# Reshaping a nanobody interface against a bacterial DUF1858 protein

The starting design was a 121-residue nanobody (VHH) with no reliably predicted position on its target, a bacterial DUF1858 domain-containing protein.

Target sequence: MKTPPQDIPNPITPEMTVLDIVSRYRETEAVFKNYDTYAGECICCKALFDSLQDVADRYALNLPELLDALNEAIRQE

Starting nanobody: QVQLVESGGGVVQPGRSLRLSCAASGFTIKDHWGGWYRQAPGKQRELVARINDDGGRTNYADSVKGRFTISRDNSKNTMYLQMNSLKPEDTAVYYCAAARQPGERDYEVYWGQGTQVTVSS

The predicted pose of the binder on its target:
Amino acid sequence: MKTPPQDIPNPITPEMTVLDIVSRYRETEAVFKNYDTYAGECICCKALFDSLQDVADRYALNLPELLDALNEAIRQE
Amino acid sequence: QVQLVESGGGVVQPGRSLRLSCAASGFTIKDHWGGWYRQAPGKQRELVARINDDGGRTNYADSVKGRFTISRDNSKNTMYLQMNSLKPEDTAVYYCAAARQPGERDYEVYWGQGTQVTVSS
């Protein structure tokens, strides 16, 4: 019994901003960094106040994949 | 050197008001979005309110809309949170934050140490 499941299976939602996410879950910074090469710029640096939905739209990212990657990162601890 | 200091917390009865202040030193808050977050025991830190650099845009958590007001006075390098109609579920440590994106490769987020707000009869 190392890490109990979250009460909410996927606590990161499309309406949360990049700032909200990295402030609550530090490990998510690495996920955004992985997407920076695809985006062509630093997402945390340029879209800190944008929602995940807006980030996905702006950079043509697959929002379900991004959400999965972020929520998986917080489960791995 | 760089510091955000919250004040104005305390113990109050339900239905009362508190006004929190967040004074910045070591940097000029006028270039930053401001925010208030809170963390209750056993819960994750959550957004309460945000305000952009000139005060023209604000956002609130649904749980506080109509009761709380974020504001700023850039000439005093200070942000505020007016909390009206306080409820027991508002009990938390309240943190102010200042954030900006200063360049192509940078962002800055500063946090205060927190001030306790307790709403109980």

All structures and binding effects described here came from computation rather than experiment. Each mutant was built on the current lead, the best design up to that point, and compared with it. Numbering is sequential along each chain and follows no antibody scheme. Target residues are labelled as such, and all others belong to the nanobody.

## The CDR3 loop

The first mutant, Q101L/E104W, exchanged two polar CDR3 residues, neither with an assignable partner, for hydrophobic ones. For this variant, predicted binding deteriorated. The nanobody still had no settled position, so no contact could explain the decline.

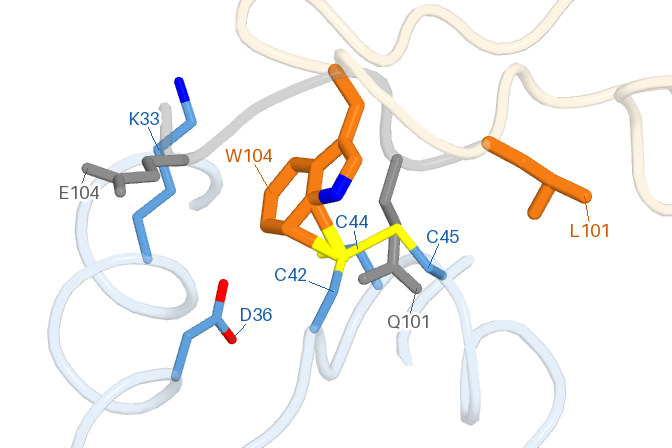
Q101L/E104W near target K33, C42 and C45, with the earlier binder overlaid on the new pose, old side chains in gray, new ones in orange and target residues in blue. Dashes in these pictures mark polar contacts in a single prediction; some don't hold up in repeat predictions, and the text doesn't count them.

A99L/V109I enlarged two aliphatic residues at opposite ends of CDR3, also without defined contacts. Relative to the starting design, it seemed to disfavor complex formation in the model. Placement remained uncertain, leaving the cause open.

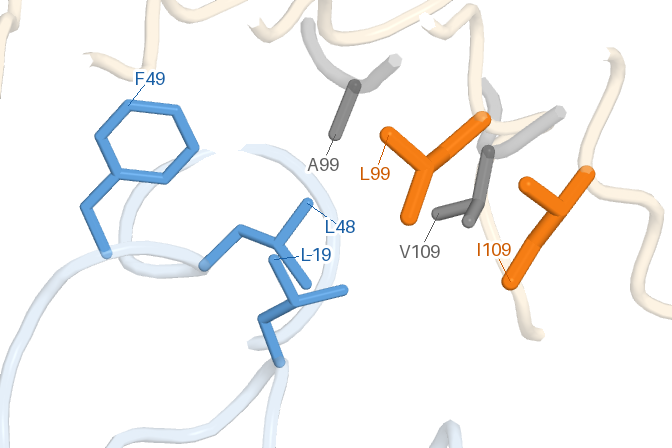
A99L/V109I beside target L19, L48 and F49.

Q101R/G103L/D106A added a positive charge, replaced a flexible glycine and removed a negative charge in the same unplaced loop. Binding-wise, the mutant was predicted to be impaired. Again there was no dependable complex to interpret, and the starting design remained the current lead.

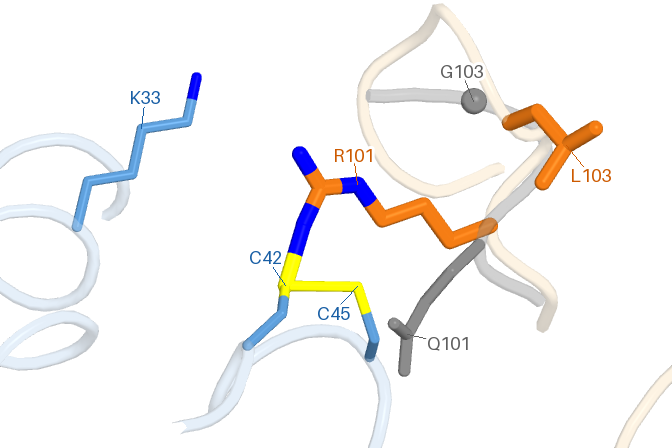
Q101R and G103L near target K33, C42 and C45, with the earlier binder overlaid on the new pose.

## CDR1 and the base of CDR3

W33E/A99V replaced a bulky CDR1 aromatic with an acid and gave position 99 a small branched side chain. Neither original residue had an identifiable partner. The predicted effect on binding was strongly favorable, and this mutant became the current lead.

The nanobody now adopted a defined pose, with E33 against target F49 and V99 nestled among target L19, L48 and F49. Valine plausibly filled this hydrophobic patch better than alanine, while glutamate could offer its methylene groups to the ring with less bulk than tryptophan. Because the replacements came together, neither could take sole credit.

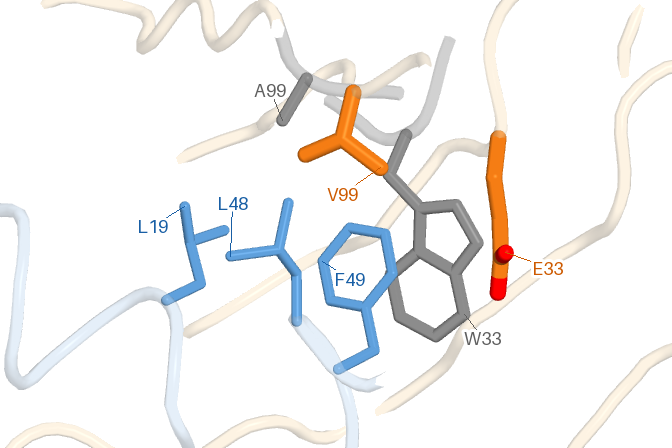
W33E/A99V beside target L19, L48 and F49.

E33D/G34A/D106R shortened the acid resting on target F49, added a methyl where G34 grazed that ring, and reversed the charge of D106, which brushed target C45. Modelled binding deteriorated for this variant. D33 and A34 kept similar contacts, but R106 found no steady partner. Elsewhere, Y37 lost its packing on target L19, and R50 lost both its hydrogen bond to the target F49 backbone and its salt bridge with target D50. These indirect losses may explain the decline.

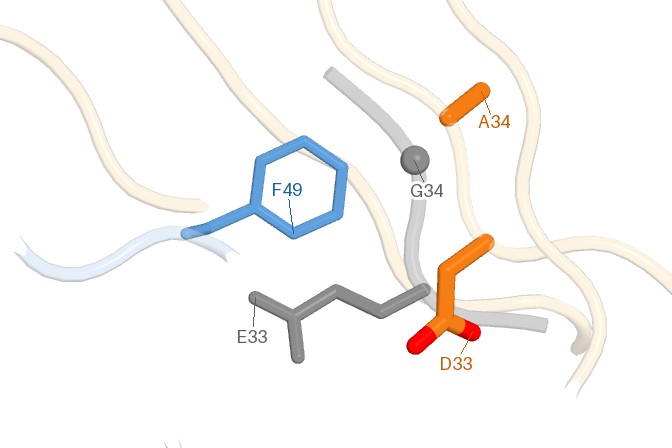
E33D and G34A beside target F49.

## The middle of CDR3 and its neighbors

Q101Y/R105W/Y107W placed large aromatics along CDR3. Q101 had rested on target C45, and R105 had skimmed target C42 and C45. Y107 had packed against target V22, E29, C44 and L48 while hydrogen bonding to that glutamate. Relative to the current lead, the mutant was predicted to strongly disfavor complex formation.

Y101 spread over target C42, C44 and C45, and W105 reached target E29 and A30. However, W107 kept only the packing on target V22 and the bond to target E29. R50 also lost its bond to the target F49 backbone, and W111 its packing on target S23. The rings may have made their new contacts at the expense of the overall fit.

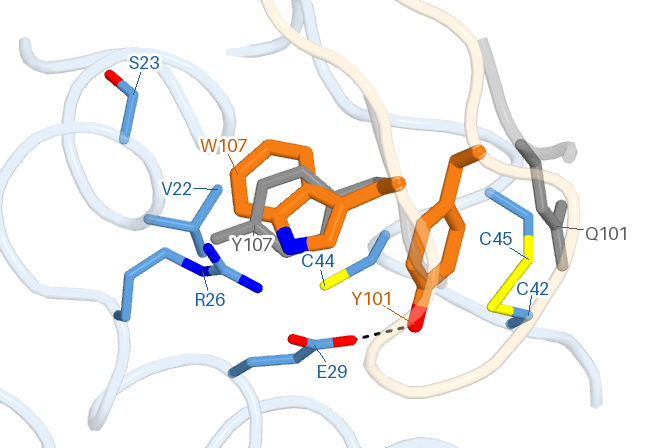
Y107W and Q101Y near target V22, E29, C44 and C45, with the earlier binder overlaid on the new pose.

Q101Y/Y107M/V109M revisited two of those positions and also replaced V109, which lay against target L19. Binding-wise, the mutant was severely impaired in the prediction. It could no longer be placed reliably, perhaps because flexible methionines supported the loop less well than a ring and a branched side chain.

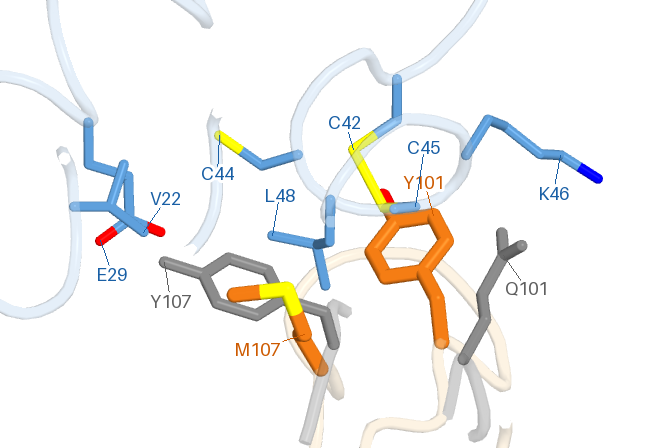
Y107M and Q101Y near target V22, E29, C45 and L48, with the mutant overlaid on the earlier pose.

H32Y/P102V/R105T changed peripheral residues: H32 and P102 had no steady target contact, and R105 only skimmed target C42 and C45. The computed effect on binding was strongly favorable, and all three replacements joined W33E/A99V in the current lead.

Y32 and V102 still had no steady partners, and T105 only brushed target K33, C42 and C45, so their own contacts did not explain the gain. Q101, however, now hydrogen bonded to target K46. Removing proline may have let the loop settle differently, and removing arginine may have eased repulsion near the target's lysines.

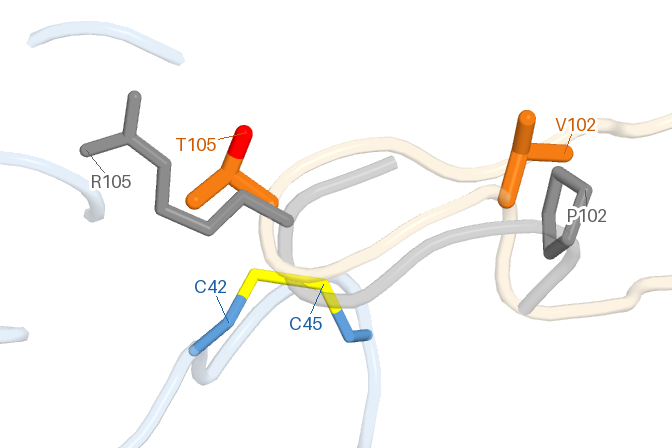
R105T and P102V near target C42 and C45.

G34L/E104I/D106I made three marginal positions hydrophobic. G34 had grazed target F49, E104 target C42 and C45, and D106 target K33 and C45. For this variant, predicted binding weakened. None of the new side chains made more than glancing contact, so the nanobody probably gave up well-solvated acids without burying much hydrophobic surface in return.

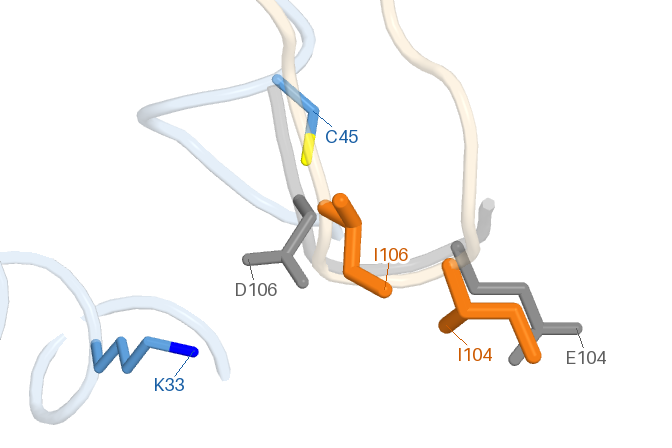
E104I and D106I near target K33 and C45.

G34K/Q101L/Y107N put a charge beside target F49 and replaced the side chains that hydrogen bonded to target K46 and E29. Relative to the current lead, it seemed to disfavor modelled complex formation sharply. No trustworthy pose remained. Leucine cannot make glutamine's hydrogen bond, and asparagine lacks tyrosine's reach and broad face, so either could have contributed, as could the lysine.

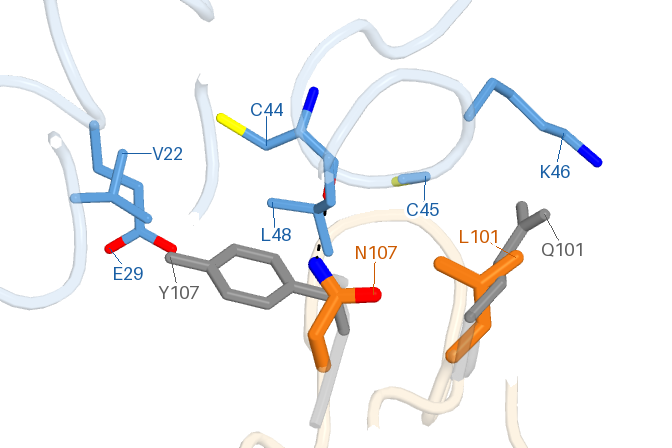
Y107N and Q101L near target V22, E29, C45 and K46.

G34M/Q101E/D106E enlarged two residues with only light contacts and placed an acid where Q101 met target C45 and K46. Binding-wise, the mutant was predicted to be essentially unchanged, and it was not carried forward. E101 packed on both target residues and formed a salt bridge with the lysine, while M34 and E106 stayed marginal. An exposed ion pair often barely repays the cost of shedding water, which may have been the case here.

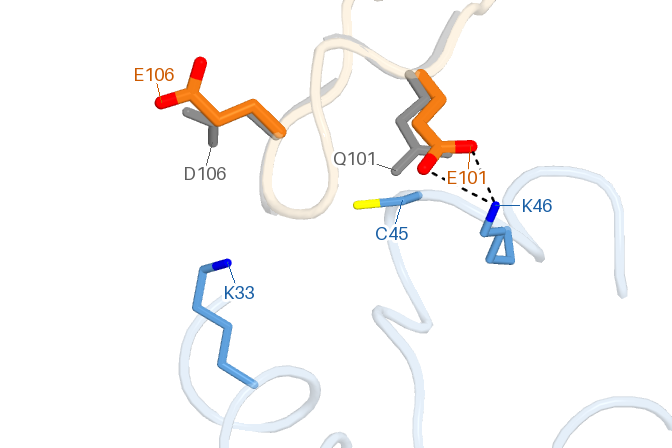
Q101E and D106E near target K33, C45 and K46.

## Around target L48 and F49

V99W/Q101K enlarged the valine seated among target L19, L48 and F49 and made the partner of target K46 positive. The predicted effect on binding was severely detrimental. The defined pose disappeared. Tryptophan probably overfilled a site that suited valine, and K101 may have repelled target K46.

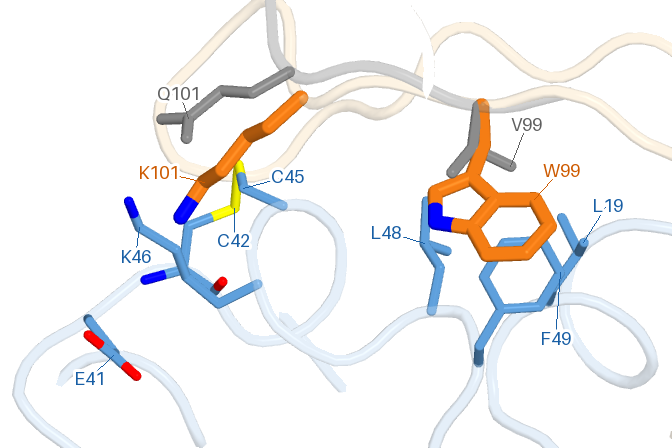
V99W/Q101K near target L19, K46, L48 and F49, with the mutant overlaid on the earlier pose.

E33W/D106W/Y107F restored tryptophan against target F49, enlarged the residue skimming target K33 and C45, and removed the hydroxyl from Y107, the partner of target E29. For this variant, computed binding deteriorated greatly. W33 still met target F49, while W106 had no steady contact. F107 packed on target V22, E29 and C44 but lost the hydrogen bond and its contact with target L48. The hydrogen bonds from R50 and Q101 also vanished. The hydroxyl may help position the loop, although the two tryptophans clouded that inference.

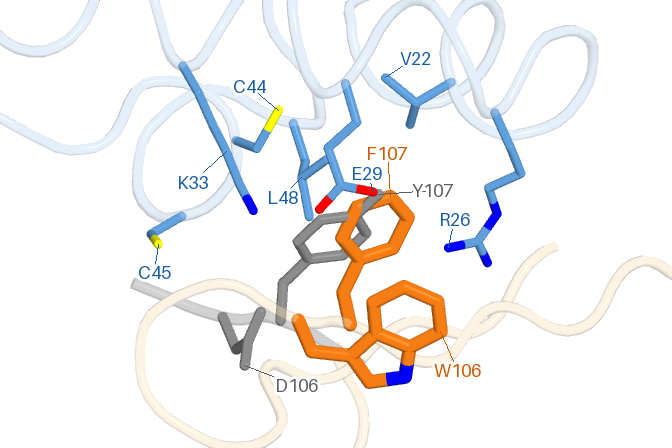
Y107F and D106W near target V22, E29, K33 and L48.

G35A/E104S/Y107Q altered a glycine grazing target F49, an acid grazing target C42 and C45, and the well-packed tyrosine. Relative to the current lead, it was predicted to disfavor complex formation heavily. A35 gained packing on target F49, and S104 stayed peripheral. Q107 lay against target C44 and L48 and bonded to that cysteine's backbone, but no longer engaged target V22 or E29. Q101 lost its bond to target K46, and D106 now sat close to target E29. Leaving that glutamate with a like charge instead of a hydrogen bond was probably costly.

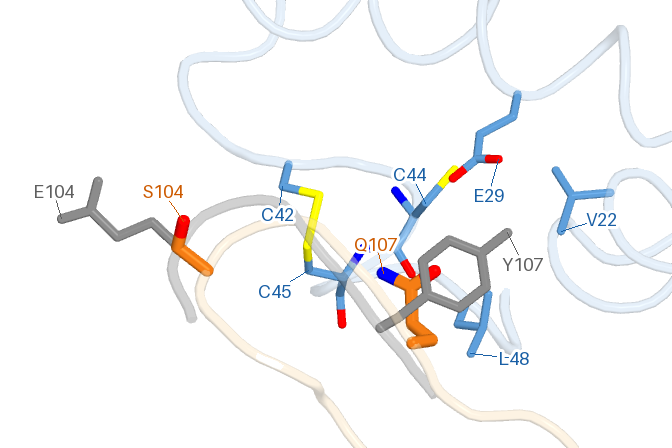
Y107Q and E104S near target V22, E29, C44 and L48.

## CDR2 and the adjoining loops

G35F/R50Q/V99Y changed three residues around target F49. G35 had brushed it, V99 had packed on it and on target L19 and L48, and R50 had rested against it, bonded to its backbone and paired with target D50. Binding-wise, the mutant was greatly impaired in the model. Its placement became uncertain, plausibly because two new rings crowded the patch while glutamine could not supply the salt bridge.

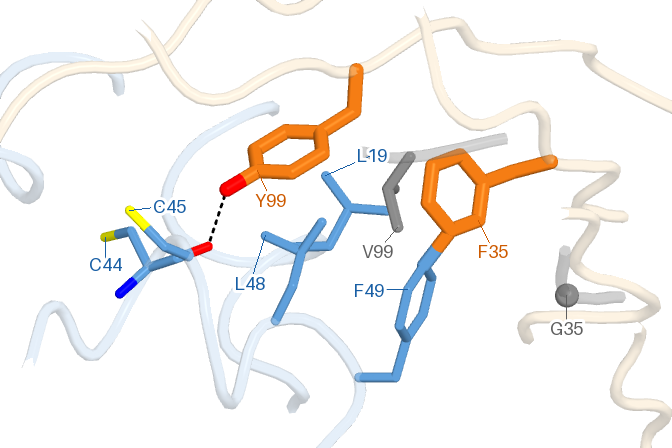
V99Y and G35F near target L19, L48 and F49.

R50P/T105I/D106L replaced the same arginine, along with two residues in light contact around target K33 and C45. The expected effect on binding was strongly detrimental. P50 retained packing on target F49 but neither polar interaction, I105 stayed marginal, and L106 had no steady partner. Losing arginine's bonds was a likely cause, and proline may also have strained the backbone.

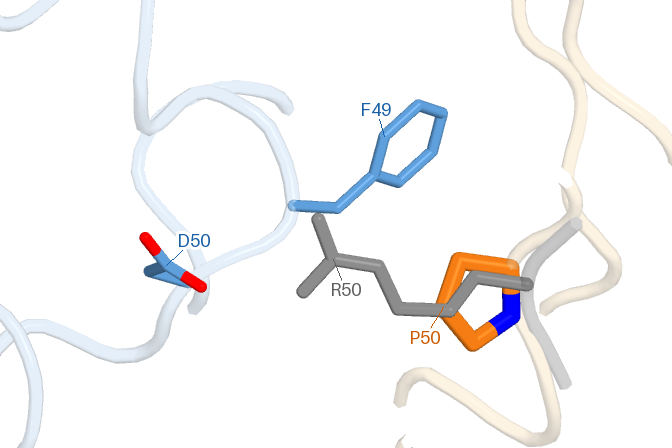
R50P beside target F49 and D50.

D53S/Q101E/T105S changed a CDR2 acid without steady contacts, the glutamine bonded to target K46, and the threonine skimming target K33, C42 and C45. For this variant, predicted binding persisted about unchanged, and the current lead was kept. S53 remained unengaged, E101 again formed a salt bridge with target K46, S105 made a backbone hydrogen bond with target K33, and Q44 gained packing on target T13. The new polar contacts perhaps only replaced comparable interactions with water.

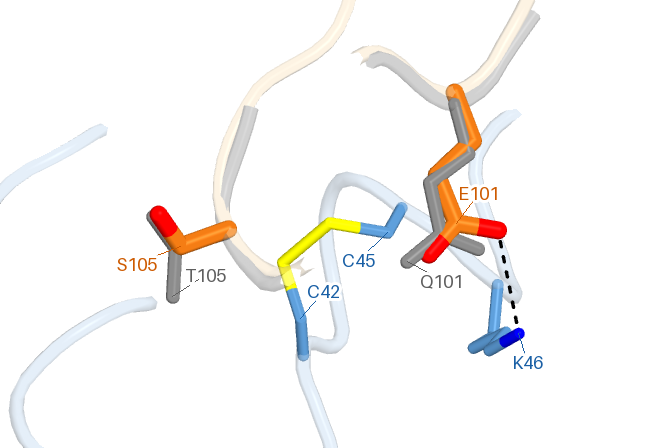
Q101E and T105S near target C42, C45 and K46.

## The whole interface

The best design overall carried H32Y/W33E/A99V/P102V/R105T. It had a well-defined modelled interface and was predicted to bind far better than the starting nanobody.

Final nanobody: QVQLVESGGGVVQPGRSLRLSCAASGFTIKDYEGGWYRQAPGKQRELVARINDDGGRTNYADSVKGRFTISRDNSKNTMYLQMNSLKPEDTAVYYCAAVRQVGETDYEVYWGQGTQVTVSS

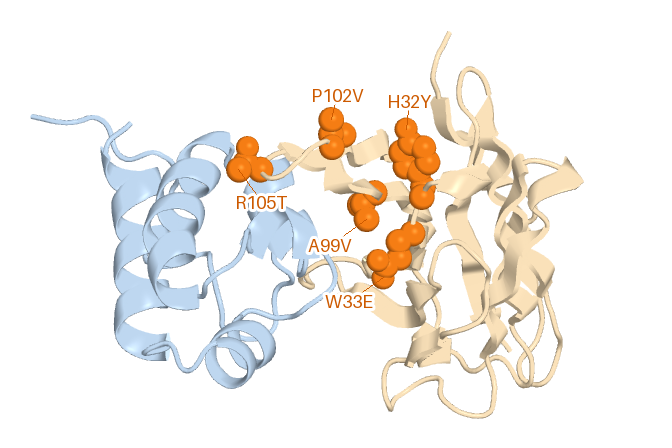
The final complex, with the target in pale blue, the nanobody in pale orange and side chains that differ from the start as orange spheres.

The predictions favored a binder that covered target L19, L48 and F49 without crowding them. Compact valine suited position 99, whereas mutants containing leucine, tryptophan or tyrosine there fared worse. E33, Y37, L47 and A97 also surrounded target F49, while Y37, V109 and W111 covered target L19. The framework added polar contacts, linking Y37 to target T17, Q44 to target P11 and T13, R45 to target D20, and W111 to target S23.

The favored designs also combined packing with polar bonds: arginine at 50 for target F49 and D50, tyrosine at 107 for the surface around target V22 and E29, and glutamine or glutamate at 101 for target C45 and K46. Every mutant that replaced R50 or Y107 was predicted to bind far worse, though each carried other changes. At the periphery, Y32, V102 and T105 were favored as a set. The predictions argued against bulky rings at 99, hydrophobic or positive residues at 101, and hydrophobic side chains at 104 and 106, where they seemed to find little to pack against.